Side-chain swaps in a minibinder for a DUF4148 domain-containing protein

The target is a DUF4148 domain-containing protein from Pseudomonadota: MNRRTVLLAALAALAAGQAQAQEVRNREANQQRRIGQGVASGQITAGEARRLEGREQRINASRRADLAAHGGHLTPQEYRNLNRRENAASGAIYADKHNLRTQPGVAPR

The starting binder has 69 residues: MSRRERRVRRIKRELRRAFRRLRRRRSSASIREAFEAYESSLDAAAGSGDDDKIDLIRDFVVELARELR

Predicted structure:
């Protein structure tokens, strides 16, 4: 294995980790959009939106810390962990949109 | 004034506009608390240079504004 082949393999692995980081970032943005939509439609209370936004901000902080630890890319384990947390956040948004106790004073939609 | 500070001020103006429209459409005791929490989050993000967090809050504000038009 010559030096050029090793360098190209290392660059490819870094690019894959950067693509995974962008995917997680895009999921964060999508969850923020869903929260805003839920507030506007009355399906999510303002208090629930605060809690859900806090969850997304903690995932964002973890992604930034992971990237800082690894030169701007995610390891496969970090990617899986962040995705699992994004899946849970997505489920929490869905649950808050369909929780009848969270719509006092707002007509059902 | 820095580019980041201009972005934050613009996002705050859009956030205030969206929340004023939301309050006209709905009665909710917690709307002001949510608005204040998002403004506080923007200020904290600007202070730490966390442009990703500013972008996330902007995405929320953009969607809120679109749904309330």
């Amino acid at each position: 294995m010559n030096r050029r082949t090793v360098l190209l393999a290392a660059l490819a692995a870094l690019a894959a980790g950067q693509a995974q980081a962008q995917e997680v970032r895009n999921r964060e943005a999508n969850q923020q959009r869903r929260i805003g939509q839920g507030v506007a439609s009355g399906q999510i209370t303002a208090g629930e939106a605060r809690r859900l936004e806090g969850r997304e901000q903690r995932i964002n902080a973890s992604r930034r810390a992971d990237l800082a630890a690894h030169g701007g890319h995610l390891t496969p384990q970090e990617y899986r962990n962040l995705n699992r947390r994004e899946n849970a956040a997505s489920g929490a948004i869905y649950a808050d949109k369909h929780n009848l106790r969270t719509q006092p004073g707002v007509a059902p939609r | 004034m820095s580019r980041r500070e201009r972005r934050v001020r613009r996002i705050k103006r859009e956030l205030r506009r969206a929340f004023r429209r939301l309050r006209r459409r709905r009665s909710s005791a917690s709307i002001r608390e949510a608005f204040e929490a998002y403004e506080s989050s923007l200020d904290a993000a600007a202070g730490s240079g966390d442009d990703d967090k500013i972008d996330l809050i902007r995405d929320f504000v953009v969607e809120l504004a679109r749904e309330l038009r």

All structures and binding outcomes here are computational estimates, and none has been measured.

Problem: Is the Tyr38Arg variant, altered in the binder's second helix, predicted to strengthen or weaken binding?

Solution: Neither; predicted binding stays about the same, and the starting design remains the incumbent, the best so far. Tyr38 rests against target Glu53. Arginine could in principle pair with that glutamate, but the variant cannot be placed reliably on the target, so there is no evidence that it does.

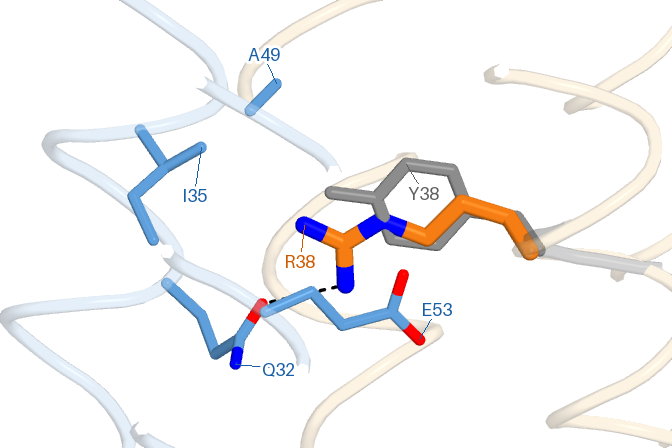
Tyr38Arg, with the old side chain in gray, the new one in orange, and target Gln32, Ile35, Ala49 and Glu53 in blue. Here and below, any dashes link polar atoms that lie close in one sampled model; the text goes by what most predictions agree on, which may be fewer bonds.

Problem: Is the Ser30Met variant, also in the second helix, worth pursuing for binding?

Solution: No, it is predicted to bind worse. Ser30 just grazes target Ala46 and Gly47. The longer methionine may lack room so near the target helix, though its position is uncertain.

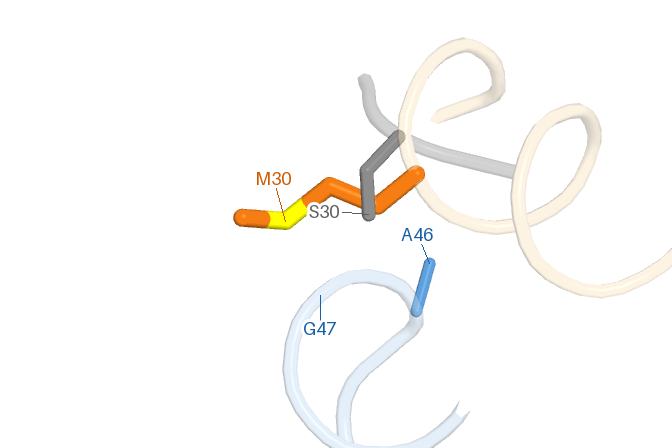
Ser30Met with target Ala46 and Gly47.

Problem: True or false: the Glu33Gln variant is predicted to bind less tightly than the incumbent.

Solution: True, its computed binding is weaker. Glu33, in the binder's second helix, forms a salt bridge with target Arg50. Glutamine is similar in size but neutral, so the missing charge is the likely cause, although the variant yields no dependable model of the complex.

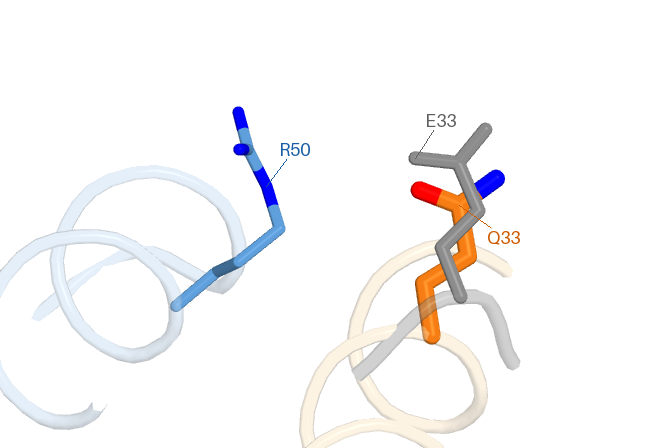
Glu33Gln with target Arg50.

Problem: Does Leu56Val, in the binder's third helix, strengthen binding?

Solution: No, predicted binding gets weaker. Leu56 lies against target Arg25, Glu28, Ala29 and Gln32. Valine's contacts are unresolved, but it is shorter and less suited to a helix, and probably cannot cover the same surface.

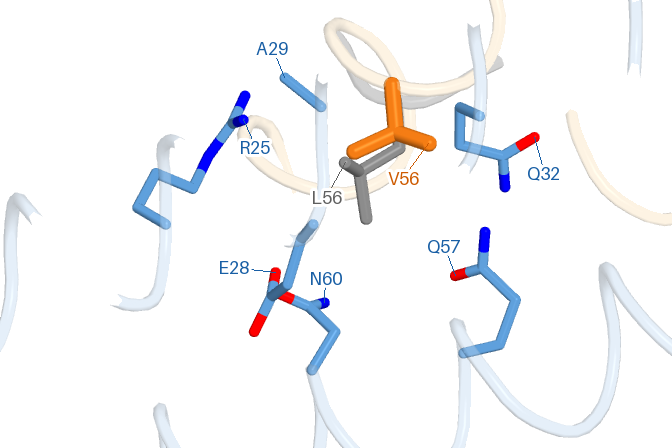
Leu56Val, overlaid on the earlier design's pose, with target Arg25, Glu28, Ala29, Gln32, Gln57 and Asn60.

Problem: In which direction does affinity move with Asp59Arg, in the binder's third helix?

Solution: Downward, according to the prediction. Asp59 makes no lasting contact with the target, and the variant has no clear bound arrangement. Target Arg25 and Arg33 are nearby, so a long, positive side chain may be repelled or crowded.

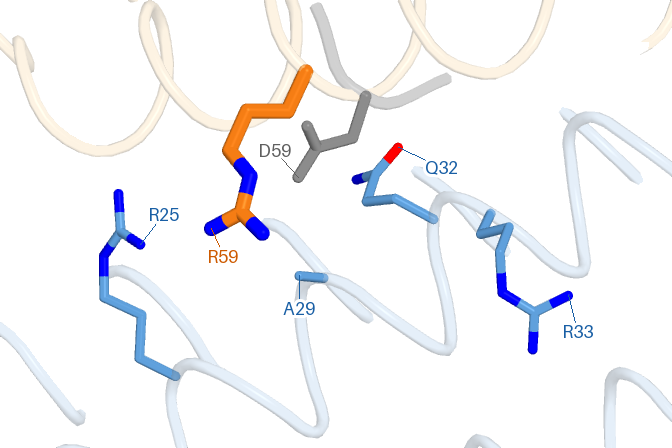
Asp59Arg with target Arg25, Ala29, Gln32 and Arg33.

Problem: Is the Phe60Leu variant predicted to strengthen or weaken binding?

Solution: It is predicted to weaken it. Phe60, in the middle of the binder's third helix, covers target Gln32, Ile35 and Gly36. Glycine leaves a shallow hollow on a helix, which a flat ring plausibly fills better than leucine does. The variant's structure is too uncertain to confirm this.

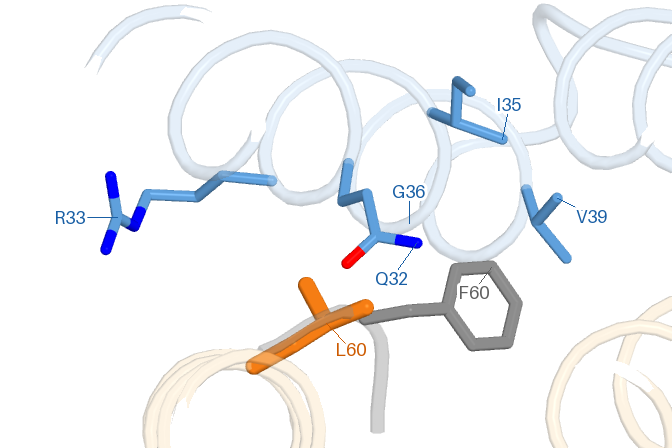
Phe60Leu with target Gln32, Arg33, Ile35, Gly36 and Val39.

Problem: Is the Leu64Arg variant, one turn further along that helix, worth pursuing?

Solution: No, it is expected to bind worse. Leu64 meets target Val39 and Ala40, a nonpolar patch. Where the arginine would settle is unclear, but that patch offers nothing to offset the cost of burying a charge.

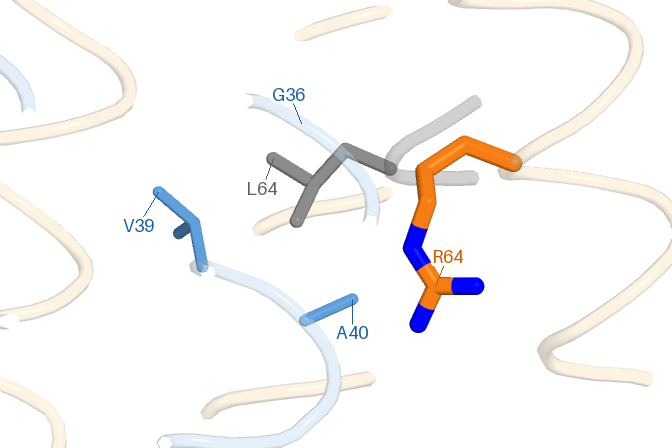
Leu64Arg with target Gly36, Val39 and Ala40.

Problem: True or false: the Asp59Ala variant is predicted to bind less tightly than the incumbent.

Solution: False; it is predicted to bind far more tightly and becomes the incumbent. Where aspartate has no stable partner, alanine lightly brushes target Ala29, Gln32 and Arg33. Such faint contact hardly explains the size of the gain. Since both aspartate and arginine fare worse, this position seems to prefer a small, neutral side chain that lets the helices approach without burying charge. Alanine may also steady the binder's third helix.

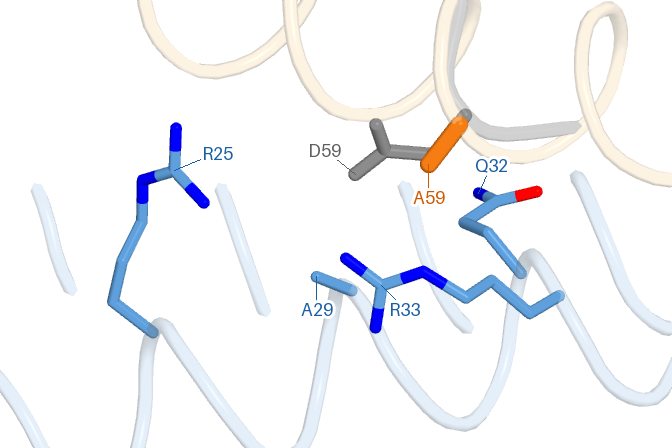
Asp59Ala with target Arg25, Ala29, Gln32 and Arg33.

Problem: With Ala59 carried forward, does Gly47Arg strengthen binding?

Solution: No, modelled binding gets weaker. At this site, late in the binder's second helix, neither glycine nor arginine consistently reaches the target, so the contacts do not explain the loss.

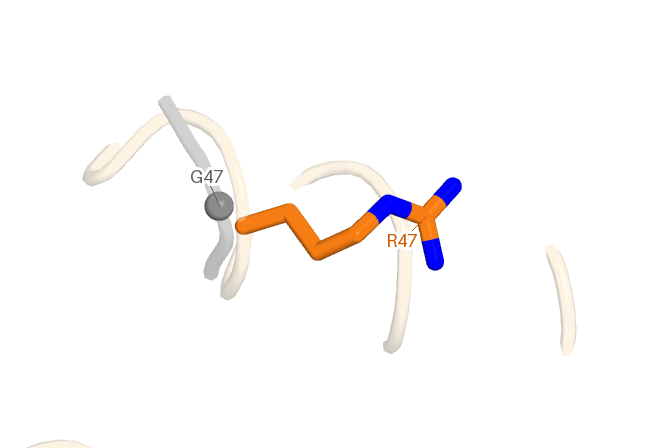
Gly47Arg, with no target residue close enough to be drawn.

Problem: Which way does affinity move with Ala34Leu, in the binder's second helix?

Solution: Sharply upward in the prediction, and this variant becomes the incumbent. Alanine reaches only target Ala46, whereas leucine nestles among Val39, Ala46, Ala49 and Arg50, apparently filling a largely nonpolar recess. The interface adjusts elsewhere too. Binder Arg26 gains a hydrogen bond to the backbone of target Val39, while binder Ala37 leaves target Arg50, binder Phe60 leaves target Gln32, and binder Lys53 loses its salt bridge with target Glu53. The new interactions seem to outweigh those losses.

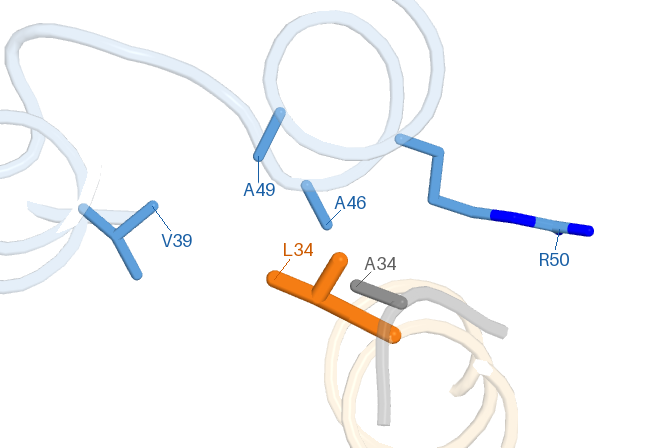
Ala34Leu with target Val39, Ala46, Ala49 and Arg50.

Problem: On the incumbent carrying Leu34 and Ala59, is Leu22Phe predicted to strengthen or weaken binding?

Solution: It is predicted to weaken it greatly. Leu22, in the binder's first helix, only skims target Val39. With phenylalanine that touch disappears and the binder docks differently. The larger ring may disturb how the binder's own helices fit together.

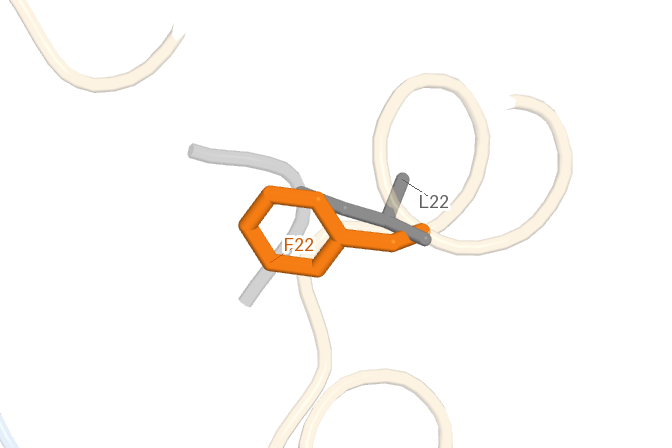
Leu22Phe with the binders superimposed and no target residue within drawing range.

Problem: Is the Leu34Phe variant worth pursuing for binding?

Solution: No, it is predicted to bind far worse. Leucine fits against target Val39, Ala46, Ala49 and Arg50, whereas phenylalanine gives no trustworthy complex. Taken together, the variants at this position suggest a recess of limited size, with alanine too small and a rigid aromatic ring too bulky.

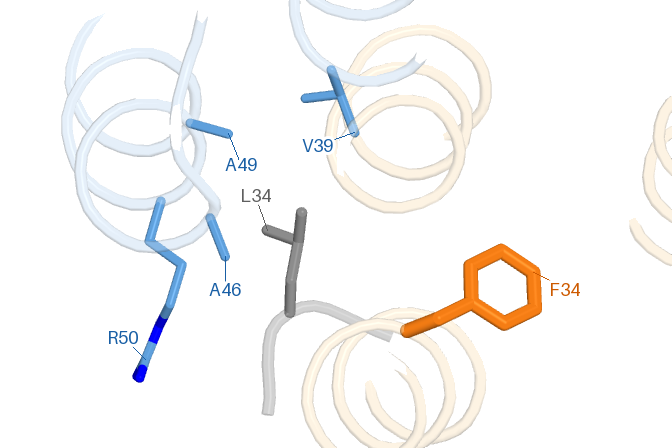
Leu34Phe, overlaid on the earlier design's pose, with target Val39, Ala46, Ala49 and Arg50.

Problem: True or false: the Lys53Leu variant is expected to bind less tightly than the incumbent.

Solution: True, and the predicted loss is large. Lys53, early in the binder's third helix, leans on target Gln57. Leucine holds no regular contact, and the binder adopts another pose. This polar part of the target probably suits a flexible side chain with a charged tip better than a purely hydrophobic one.

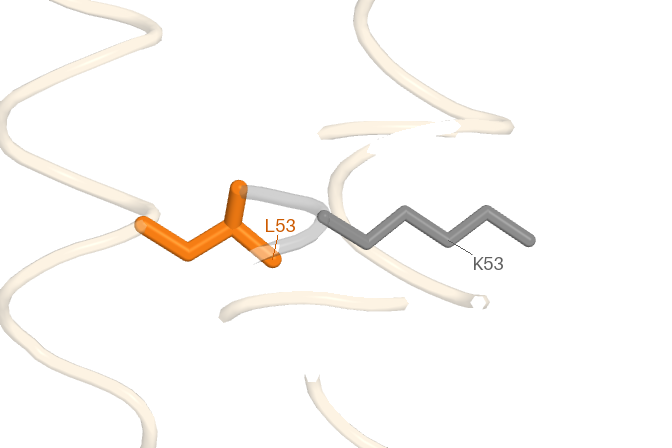
Lys53Leu with the binders superimposed and no target residue near enough to show.

Problem: Does Ser28Asp strengthen the binder's hold on the target?

Solution: No, computed binding stays about the same, and the incumbent keeps its serine. The site lies in the loop between the binder's first and second helices. Neither side chain engages the target steadily, which may be why the added charge matters little.

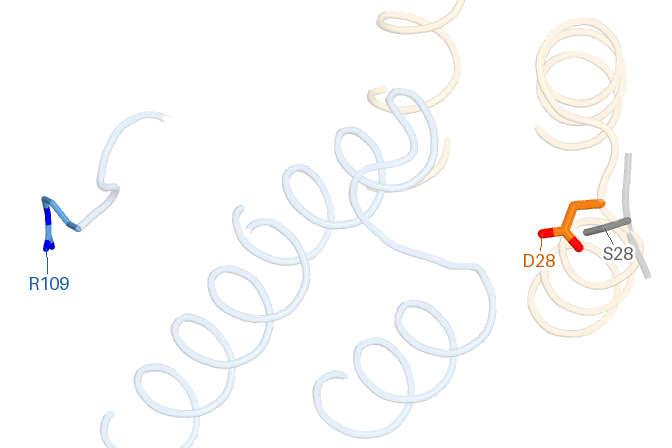
Ser28Asp with target Arg109.

Problem: In which direction does affinity move with Leu68Trp, at the end of the binder's third helix?

Solution: Predicted affinity moves steeply downward. Both side chains sit against target Ala40, so the contact changes lie elsewhere. Binder Tyr38 gains a hydrogen bond to target Gln32, binder Phe60 regains contact with that glutamine, and binder Glu63 meets target Gly36. Meanwhile, binder Asp50 loses its hydrogen bond to target Asn60, and binder Leu56 parts from target Gln32. The bulky tryptophan may nudge the helix into a poorer overall fit despite the added contacts.

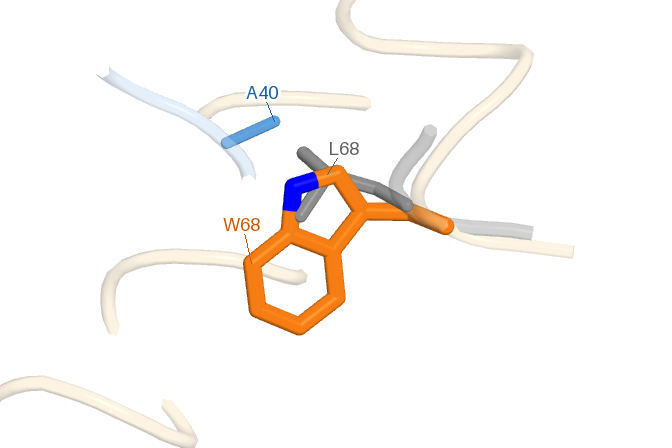
Leu68Trp with target Ala40.

Problem: Is Arg26Tyr, in the loop after the binder's first helix, predicted to strengthen or weaken binding?

Solution: It is predicted to weaken it severely. Arg26 hydrogen-bonds to the backbone of target Val39 and Ala40, near a helix end where carbonyl oxygens are typically available to a positive donor. Tyrosine finds no lasting partner, and the binder shifts. Its Asp50 loses both the hydrogen bond to target Asn60 and its packing against target Arg64, and its Leu56 leaves target Gln32. The arginine therefore appears to help align distant parts of the interface.

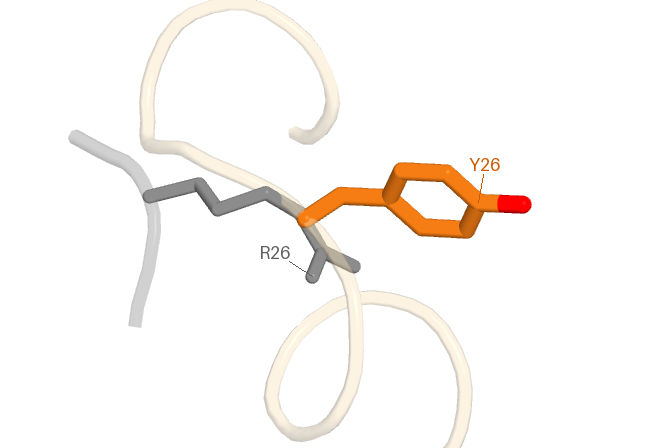
Arg26Tyr with the binders superimposed and no target residue close enough to appear.

Problem: Is the Glu67Tyr variant, late in the binder's third helix, worth pursuing?

Solution: No, its predicted binding is far worse. Glu67 lies along target Gln37 and Ala40, while tyrosine keeps neither contact and the binder sits differently on the target. No salt bridge from Glu67 is at stake, so the ring may simply fit this partly polar edge less well than a slender glutamate.

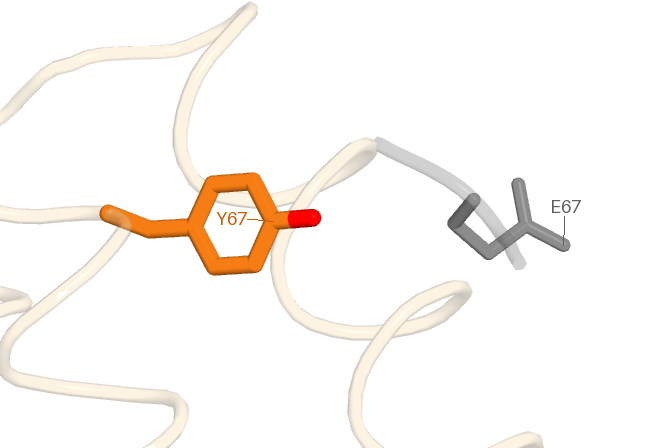
Glu67Tyr with the binders superimposed and no target residue near enough to draw.

The best design overall carries the swaps Ala34Leu and Asp59Ala. It is predicted to bind far better than the starting design, and its interface is modelled with confidence.

Its sequence is: MSRRERRVRRIKRELRRAFRRLRRRRSSASIRELFEAYESSLDAAAGSGDDDKIDLIRAFVVELARELR

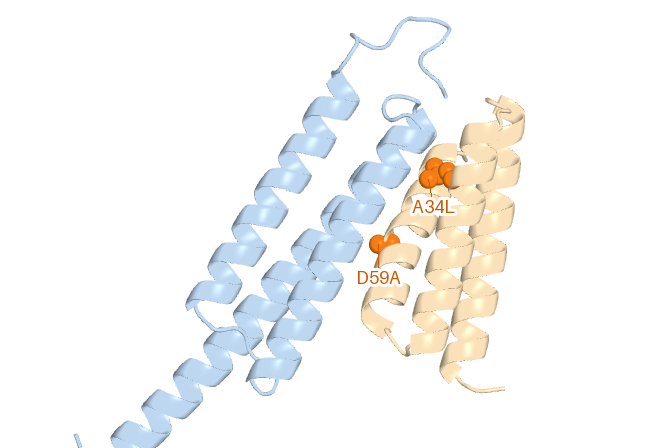
The whole final complex, with the target in pale blue, the binder in pale orange, and binder Leu34 and Ala59 as orange spheres.

The predictions favor a binder whose nonpolar side chains match the target's surface closely in size. Binder position 34 does best with leucine, which reaches target Val39, Ala46, Ala49 and Arg50. Along the binder's third helix, they favor leucine at 56, an aromatic ring at 60 over target Ile35 and Gly36, and leucines at 64 and 68 around target Ala40, with a small, neutral alanine at 59.

Around that core, they favor keeping the binder's polar partners: Arg26 for the backbone of target Val39 and Ala40, Glu33 for target Arg50, Lys53 for target Gln57, and Glu67 for target Gln37. In the final model, binder Asp50 and Asp52 also form salt bridges within the target's cluster of Arg25, Arg63 and Arg64, though no swap tests them.

The changes to avoid in the binder, by these predictions, are aromatic replacements at 22, 26, 34, 67 and 68, smaller side chains at 56 and 60, neutral replacements at 33 and 53, methionine at 30, arginine at 47 or 64, and either charge at 59.